The starting design, an antibody Fv, sat against a largely helical patch of a DUF3144 domain-containing protein. All structures and binding outcomes described here were predicted by computation, not measured.

Target: MSDAEQHKYCTNKFIELANQLKGENIDTTLISGALMTASGIYSTYVAAGNDGALEPSGVEKVVTLYRRTLEHHQKVKRSQLEGASAGEGDGGQWSGTES

Starting design: VH: QVQLQQSGADLVRPGASVKLSCTASGFTFTDYLMHWVKQRPEQGLEWIGRIDPSSGNTKYAPKFQDKATLTADTSSNTAYLQLSSLTSEDTAVYYCGRDHLDVSWGQGTTLTVSS VL: DIVMTQSQKLMSTSVGDRVSITCKASQIVLDFLAWYQQKPGQSPKPLIYLADERDTGVPDRFTGSGSGTDFTLTINNVQSDDLADYFCLQNFHTPLTFGAGTKLELK

Backbone model:
Amino acid sequence: MSDAEQHKYCTNKFIELANQLKGENIDTTLISGALMTASGIYSTYVAAGNDGALEPSGVEKVVTLYRRTLEHHQKVKRSQLEGASAGEGDGGQWSGTES
Amino acid sequence: QVQLQQSGADLVRPGASVKLSCTASGFTFTDYLMHWVKQRPEQGLEWIGRIDPSSGNTKYAPKFQDKATLTADTSSNTAYLQLSSLTSEDTAVYYCGRDHLDVSWGQGTTLTVSS
Amino acid sequence: DIVMTQSQKLMSTSVGDRVSITCKASQIVLDFLAWYQQKPGQSPKPLIYLADERDTGVPDRFTGSGSGTDFTLTINNVQSDDLADYFCLQNFHTPLTFGAGTKLELK
């Protein structure tokens, strides 16, 4: 399994968990915030271990990765909307968002 | 703007020690790791180690553990690389670098170890 | 340690050509990959950081691409001034590690 395939697998698992929490009537804004918090904790663990903190510039590096990831997602969404305007969108469903 | 001003070229004899300096300006010195690297024509760039100026904590490549000592003086915004027991293998250009989203490098210091 | 591999040690080209120089990391470095240009007797000059961001003053004919482990520096419309060594650097993990370089020369 390639890194890209493993990344997609992990992302889908996190979305599945978020949908499970939504099914327990937890507000989606709260779930979104929790995912950001979990990502920050795990990023710190990856870089510094259980007992360490990020090295200098580490916070800015993590924040920059998130910004670039979010910007990429917006480009994908904008491309989908432009395709929909030009000739009927595919009705794109992504797993994990139905309430 | 980020600037790293390194000390001038040095000619030293085998067995001596030398202390190379790297003076920072244009950023908060204690907020960034400072790296040191060695460059020789046929060996490419080799990482020596890094220092966190805020704490003095250091990490070294195993090859340089007994050769190099990194220090930092926060009052003068200066990082130092001390090289001991110099041999001809220590003849190289040495660079300091500030680690951020990019790595900003100094202009380099040429060290020549010659009898 | 993360090994940075530049499989092409020497590349011959002509003025006006398009050249692609590759760099492969032994582990994921995300976007923390930089490209440098170095001419004989000179310090390395920064070209690209964060895999695809041009440094100040770098012409737009220099383009970085890739993410994770596989990265490419592309030089469009090669100029005689572009004859140099090009190497990659990862700054995701300490120790910083460097590619061995790719020398670009004219035919």
């Amino acid at each position: 399994m390639s890194d890209a395939e493993q990344h997609k697998y992990c992302t889908n698992k996190f979305i599945e968990l978020a949908n499970q929490l939504k099914g327990e009537n937890i507000d989606t804004t709260l779930i979104s915030g929790a995912l950001m918090t979990a990502s920050g904790i795990y990023s710190t663990y990856v870089a510094a271990g259980n007992d360490g903190a990020l090295e200098p510039s580490g916070v800015e590096k993590v924040v920059t990765l998130y910004r670039r990831t979010l910007e990429h997602h917006q480009k994908v969404k904008r491309s989908q909307l432009e395709g929909a305007s030009a000739g009927e969108g595919d009705g794109g469903q992504w797993s994990g968002t139905e309430s | 703007q980020v600037q790293l001003q390194q000390s001038g070229a040095d000619l030293v004899r085998p067995g001596a020690s030398v202390k190379l300096s790297c003076t920072a300006s244009g950023f908060t010195f204690t907020d960034y790791l400072m790296h040191w690297v060695k460059q020789r024509p046929e060996q490419g760039l080799e990482w020596i180690g890094r220092i966190d100026p805020s704490s003095g904590n250091t990490k070294y490549a195993p090859k340089f553990q007994d050769k190099a000592t990194l220090t930092a003086d926060t009052s003068s915004n200066t990082a130092y690389l001390q090289l001991s027991s110099l041999t001809s293998e220590d003849t190289a250009v040495y660079y300091c670098g500030r680690d951020h989203l990019d790595v900003s490098w100094g202009q380099g210091t040429t060290l020549t170890v010659s009898s | 340690d993360i090994v940075m591999t530049q499989s092409q040690k020497l590349m011959s080209t002509s003025v006006g050509d398009r050249v692609s120089i590759t760099c492969k990391a032994s582990q994921i470095v995300l976007d923390f990959l930089a490209w440098y240009q170095q001419k004989p007797g000179q310090s390395p000059k920064p070209l690209i950081y964060l895999a695809d961001e041009r440094d100040t003053g770098v012409p737009d004919r220099f383009t970085g691409s890739g993410s994770g482990t596989d990265f490419t520096l592309t030089i469009n419309n090669v100029q005689s001034d572009d004859l140099a060594d090009y190497f990659c650097l990862q700054n995701f993990h300490t120790p910083l590690t460097f590619g061995a370089g790719t020398k670009l020369e004219l035919k």

Numbering runs sequentially along each chain, not by an antibody scheme, and binder residues are marked VH or VL. VH lay over target E55, P56, S57 and E60, while VL covered target L65 and gathered three acidic side chains around target R68. Both chains met at target K61. This was the first working design, and each mutant was built on and compared with the working design of the moment.

The first mutant was VH H100->E + VL I28->Y. The histidine had packed against and hydrogen-bonded to target E60, while the isoleucine had no steady partner. The modelled interaction got weaker, and the mutant was dropped. No reliable pose emerged, but an acid beside target E60 may have been repelled.

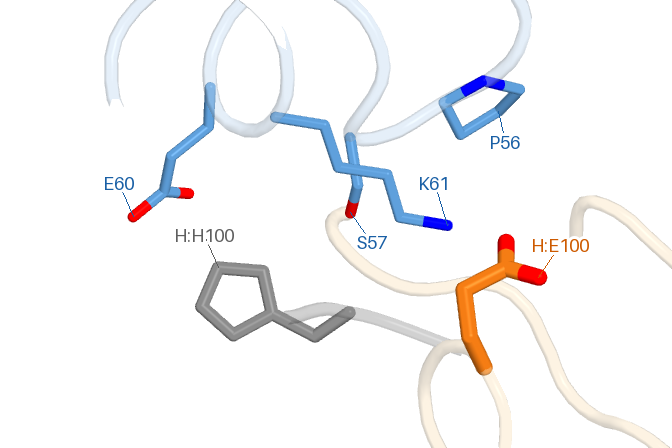
VH H100->E overlaid on the earlier pose near target E60 and K61, with the old side chain gray, the new one orange and target residues blue. The close-ups each come from a single predicted structure, whose polar contacts are dashed; the discussion ignores those that don't recur across predictions.

Next came VH Y32->I + VH H100->K + VL D31->W. The tyrosine had grazed target P56 and S57, the histidine had bonded to target E60, and the aspartate had touched target L65 and salt-bridged R68. This weakened the modelled interaction and left the pose uncertain. Trading a salt bridge for a bulky ring was one plausible cost.

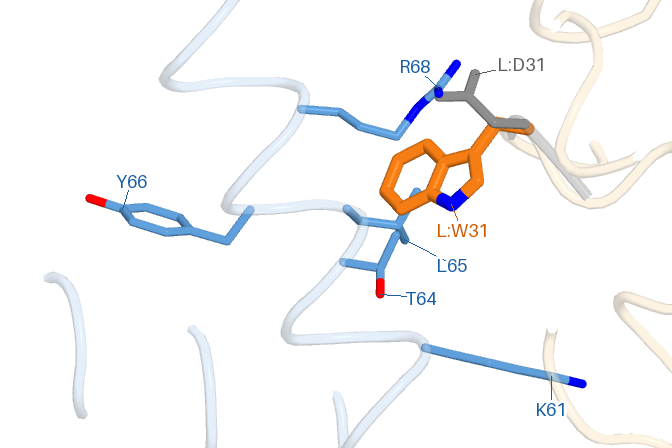
VL D31->W overlaid on the earlier pose near target L65 and R68.

VH H100->S + VH L101->Y + VL F32->W altered the middle of the interface, where the old residues together covered target E60, K61, T64 and L65. The modelled interaction came out weaker. The new contacts could not be trusted, though two enlarged side chains may have crowded the helix.

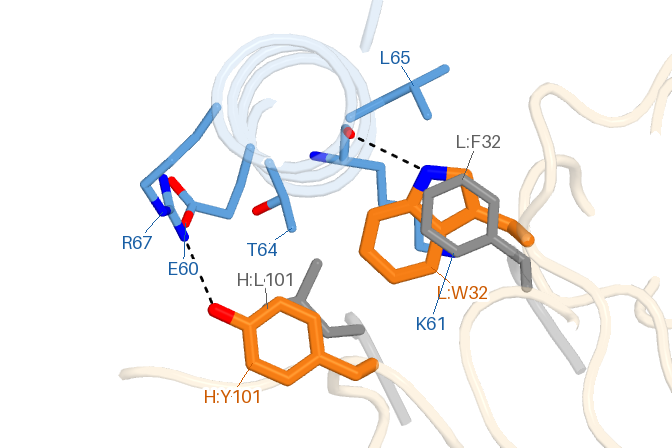
VL F32->W and VH L101->Y beside target E60, K61, T64 and L65.

In VH Y32->E + VH L33->F, the swaps replaced the tyrosine skimming target P56 and S57 and a leucine resting on target E55 and P56. The result was a weaker modelled interaction without a dependable pose. Either an acid near target E55 or the larger ring could have been responsible.

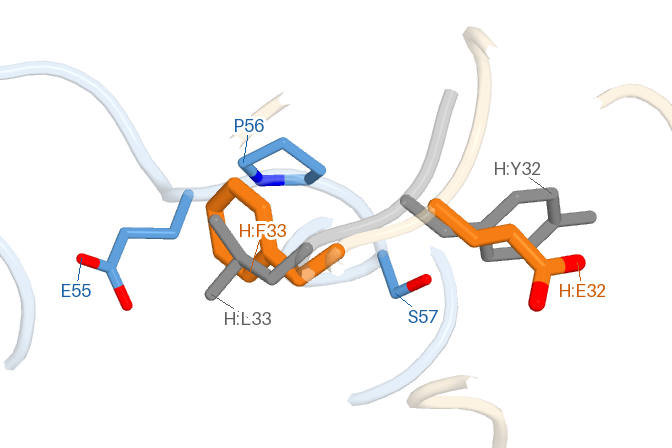
VH L33->F and VH Y32->E overlaid on the earlier pose near target E55, P56 and S57.

VH Y32->H + VL H93->Y changed the same tyrosine and a histidine with no lasting target contact. The modelled interaction got stronger, and this mutant became the working design. VH H32 only brushed target S57, but VL Y93 packed against target V46, VL F92 against target A47, and VL L50 against target R68. The added packing probably helped, although neither swap was tested alone.

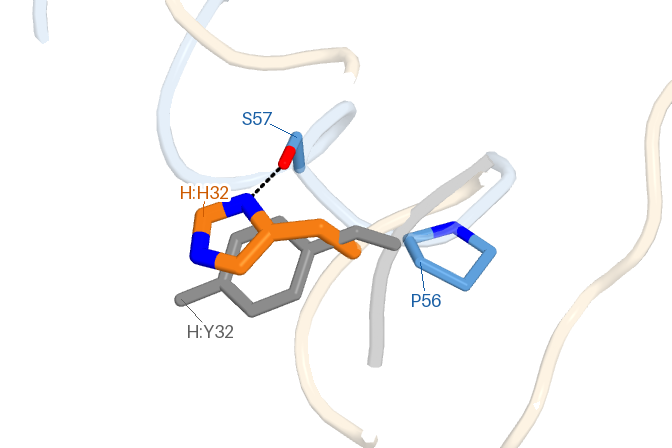
VH Y32->H beside target P56 and S57.

The next mutant combined VH D31->S + VH L101->Q + VL L50->Y. The aspartate had lightly touched target P56 and S57, and VH L101 had lain against target K61 and T64. VL L50 had contacted target T64 and R68, hydrogen-bonding to the latter through its backbone. The modelled interaction became far weaker, with no credible pose. Both leucine sites may favor compact, nonpolar side chains.

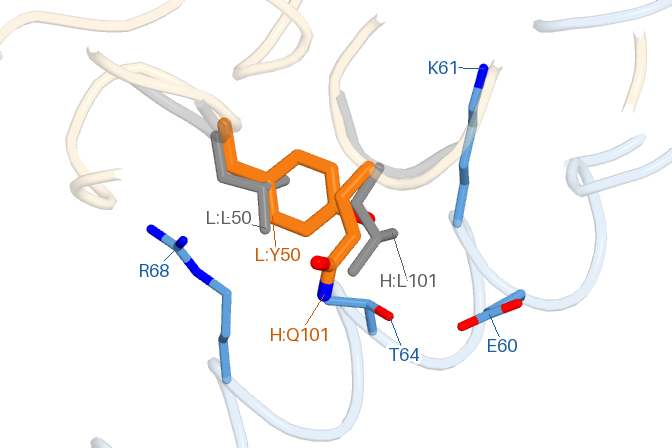
VL L50->Y and VH L101->Q overlaid on the earlier pose near target K61, T64 and R68.

VH L33->F + VH R50->E replaced the leucine on target E55 and an arginine whose initial salt bridge to that glutamate was absent in the working design. A much weaker modelled interaction followed, and the pose was unresolved. As in the earlier mutant carrying VH F33, extra bulk arrived with an extra acid, so crowding and repulsion could not be separated.

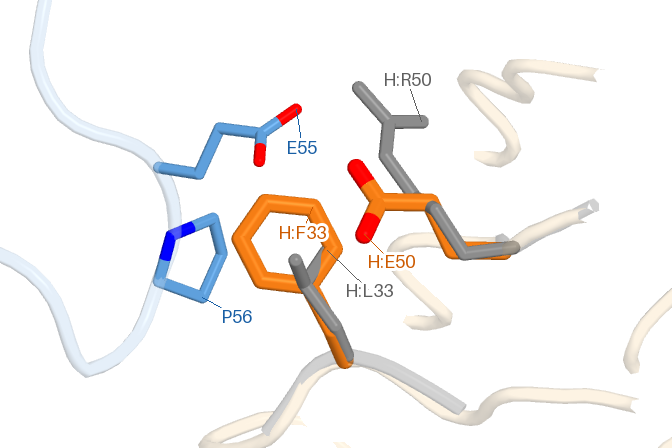
VH L33->F and VH R50->E overlaid on the earlier pose near target E55 and P56.

In VH D31->N + VL L30->P + VL F32->Y, the old residues had respectively grazed target P56 and S57, leaned on target L65, and covered target K61. The modelled interaction weakened sharply. No trustworthy pose showed why, but proline may have distorted the loop, or the tyrosine hydroxyl may have fitted poorly.

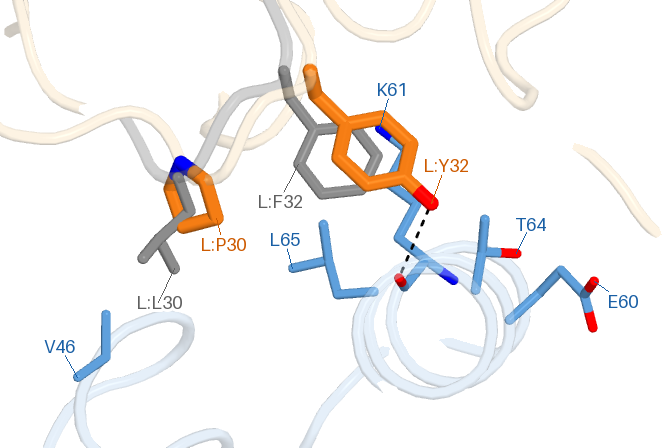
VL F32->Y and VL L30->P near target V46, K61 and L65.

VH D52->Y + VH D99->N removed two acids. The first had no steady contact by then, whereas the second formed a salt bridge with target K61 and a backbone hydrogen bond to target S57. The modelled interaction was far weaker, and the binder could not be placed reliably. Asparagine resembles aspartate but carries no charge, making the lost salt bridge the likeliest cause.

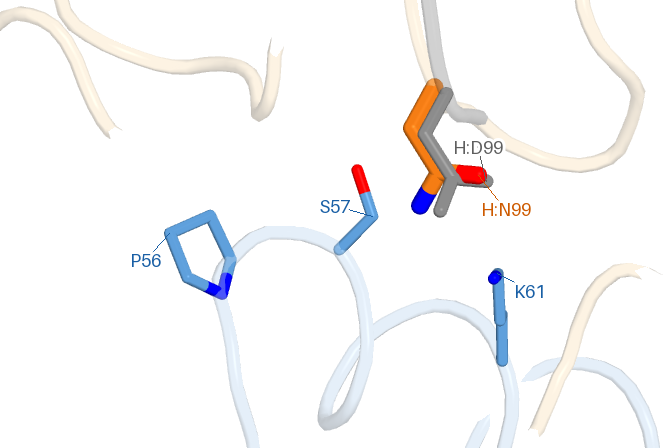
VH D99->N overlaid on the earlier pose near target S57 and K61.

Then came VH R50->K + VH H100->Y + VL L50->F. The arginine lacked a stable partner, the histidine still bonded to target E60, and the leucine lay against target T64 and R68. These swaps greatly weakened the modelled interaction. The pose was uncertain, and the two larger rings may have lacked room along the helix.

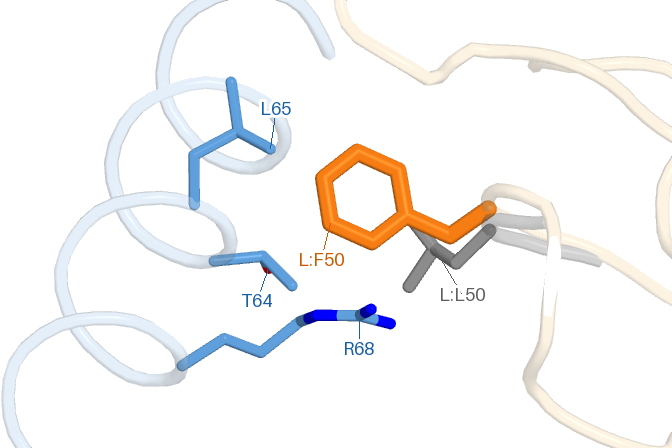
VL L50->F overlaid on the earlier pose near target T64, L65 and R68.

VL T94->Q + VL P95->Q changed neighbors in the third VL loop, neither of which had steadily touched the target. The modelled interaction got far stronger, and both swaps entered the working design. VL Q94 packed against target A48 and hydrogen-bonded to target E55 and the backbone of target A53. VL F92 took over the packing on target V46 from VL Y93. Glutamine's longer reach and hydrogen-bonding amide probably suited this target loop. VL Q95 found no partner, though removing proline may have let the binder's loop adjust.

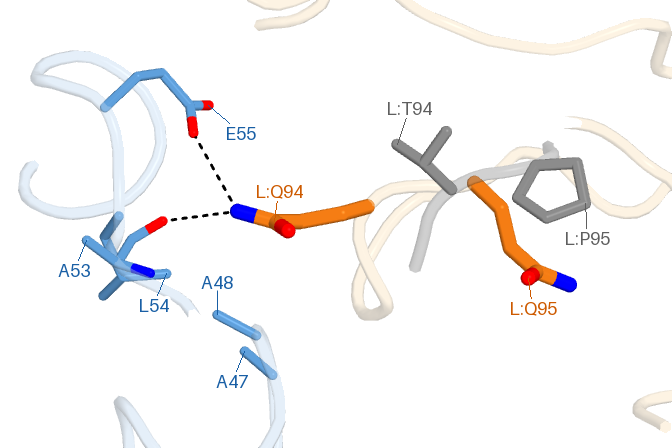
VL T94->Q and VL P95->Q near target A48, A53 and E55.

VH D31->R + VL N91->W + VL Y93->V followed. The aspartate now rested on target P56 and hydrogen-bonded through its backbone to target S57. The asparagine's backbone bonded to target K61, and the tyrosine skimmed target V46 and A47. The modelled interaction turned much weaker, leaving no reliable pose. Tryptophan may have been too large to preserve the backbone geometry at target K61.

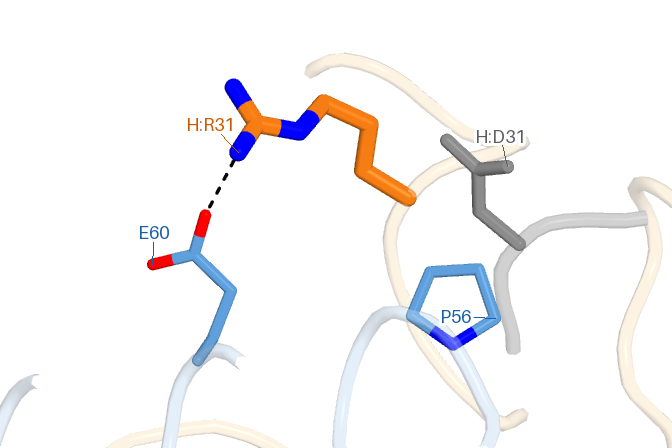
VH D31->R near target P56 and E60.

In VL L30->Y + VL F32->L + VL D55->E, the leucine had touched target L65, the phenylalanine target K61 and L65, and the aspartate nothing consistently. The modelled interaction strengthened, so all three swaps were carried forward. VL Y30 and VL L32 kept their predecessors' partners, and VL E55 made no steady contact. Elsewhere, VL L50 gained packing on target T64, and VL F92 on target L65. Redistributing bulk may have let VL settle more closely against the helix.

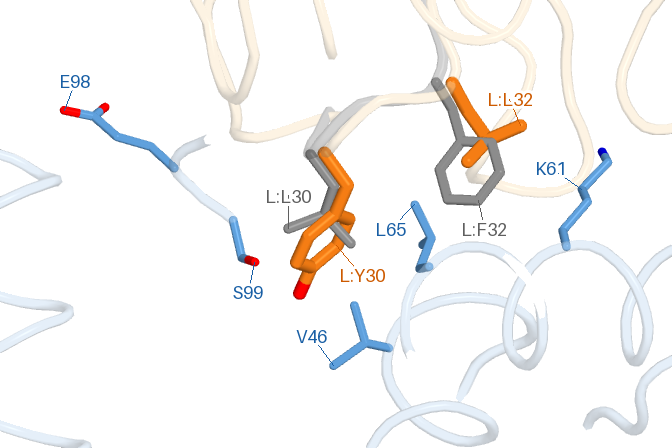
VL F32->L and VL L30->Y near target V46, K61 and L65.

VH T30->W + VH D31->R replaced a threonine that just reached target P56 and the aspartate engaging target P56 and S57. The modelled interaction was essentially unchanged, and the working design stayed as it was. Tryptophan packed against target P56 and arginine preserved the aspartate's contacts, but VH H100 lost its packing on target S57, as did VL L50 on target R68. Gains and losses may have cancelled. Arginine's acceptance here suggested that its earlier VL companions had caused that mutant's decline.

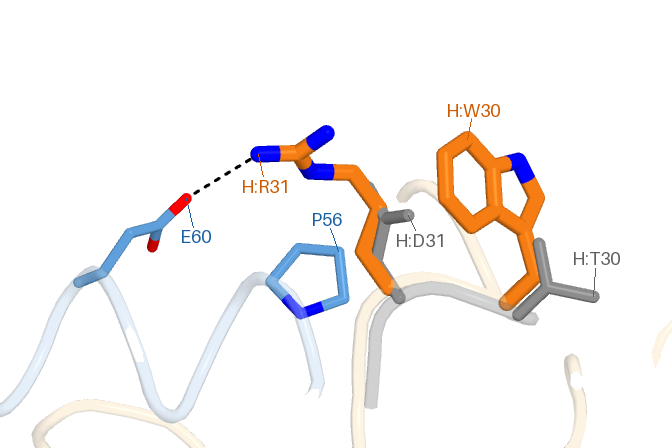
VH D31->R and VH T30->W near target P56 and E60.

VH H32->Y + VL Y93->H restored two starting residues. The outgoing histidine had packed against target S57, and the outgoing tyrosine had brushed target V46 and A47. The modelled interaction got weaker, and the reversal was discarded. The restored residues made the same contacts, and VL Q94 gained target A47. However, packing was lost between VH H100 and target S57, VL D31 and target L65, and VL F92 and target A47, suggesting that the pair acted through neighboring residues.

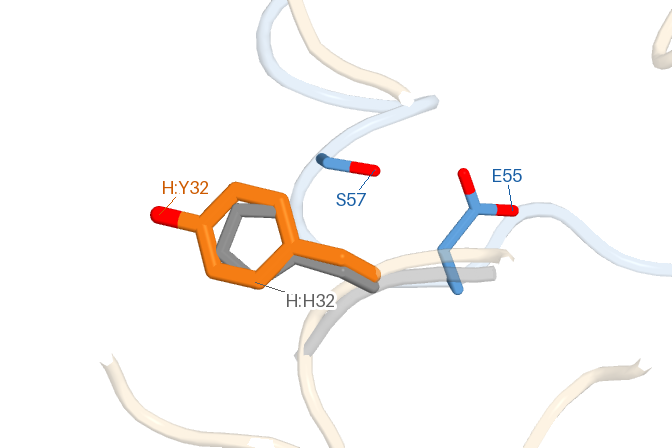
VH H32->Y near target E55 and S57.

The best design overall therefore carried VH Y32->H + VL L30->Y + VL F32->L + VL D55->E + VL H93->Y + VL T94->Q + VL P95->Q. Its modelled interaction was far stronger than the starting design's, and its interface was predicted with moderate confidence.

Final design: VH: QVQLQQSGADLVRPGASVKLSCTASGFTFTDHLMHWVKQRPEQGLEWIGRIDPSSGNTKYAPKFQDKATLTADTSSNTAYLQLSSLTSEDTAVYYCGRDHLDVSWGQGTTLTVSS VL: DIVMTQSQKLMSTSVGDRVSITCKASQIVYDLLAWYQQKPGQSPKPLIYLADERETGVPDRFTGSGSGTDFTLTINNVQSDDLADYFCLQNFYQQLTFGAGTKLELK

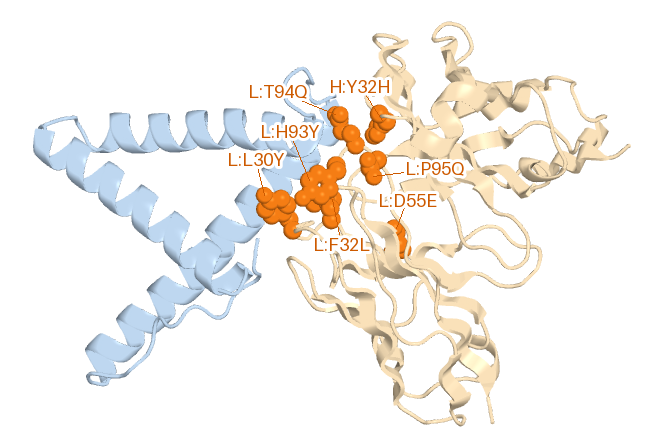
The whole final complex, with the target pale blue, the binder pale orange and side chains that differ from the start as orange spheres.

Against this target, the predictions favored acids facing the helix's basic residues: VH D99 for target K61, and VL D31, D52 and E53 for target R68. Between them, they favored leucines at VH 101, VL 32 and VL 50 over target K61, T64 and L65, with the aromatic VL Y30 on target L65 and VL F92 spanning target V46, A47 and L65. A long, polar side chain at VL 94, introduced with glutamine at VL 95, suited the target loop around A53 and E55, and VH H32 with VL Y93 was preferred to the original pair. VH 31 hydrogen-bonded to target S57 through its backbone and appeared to accept either charge.

Because swaps always came in groups, the cautions are inferences. The predictions disfavored mutants that removed the acids at VH 99 or VL 31, added acids near target E55 or E60, placed proline at VL 30, or put larger rings at VH 33, 100 and 101 or VL 32, 50 and 91.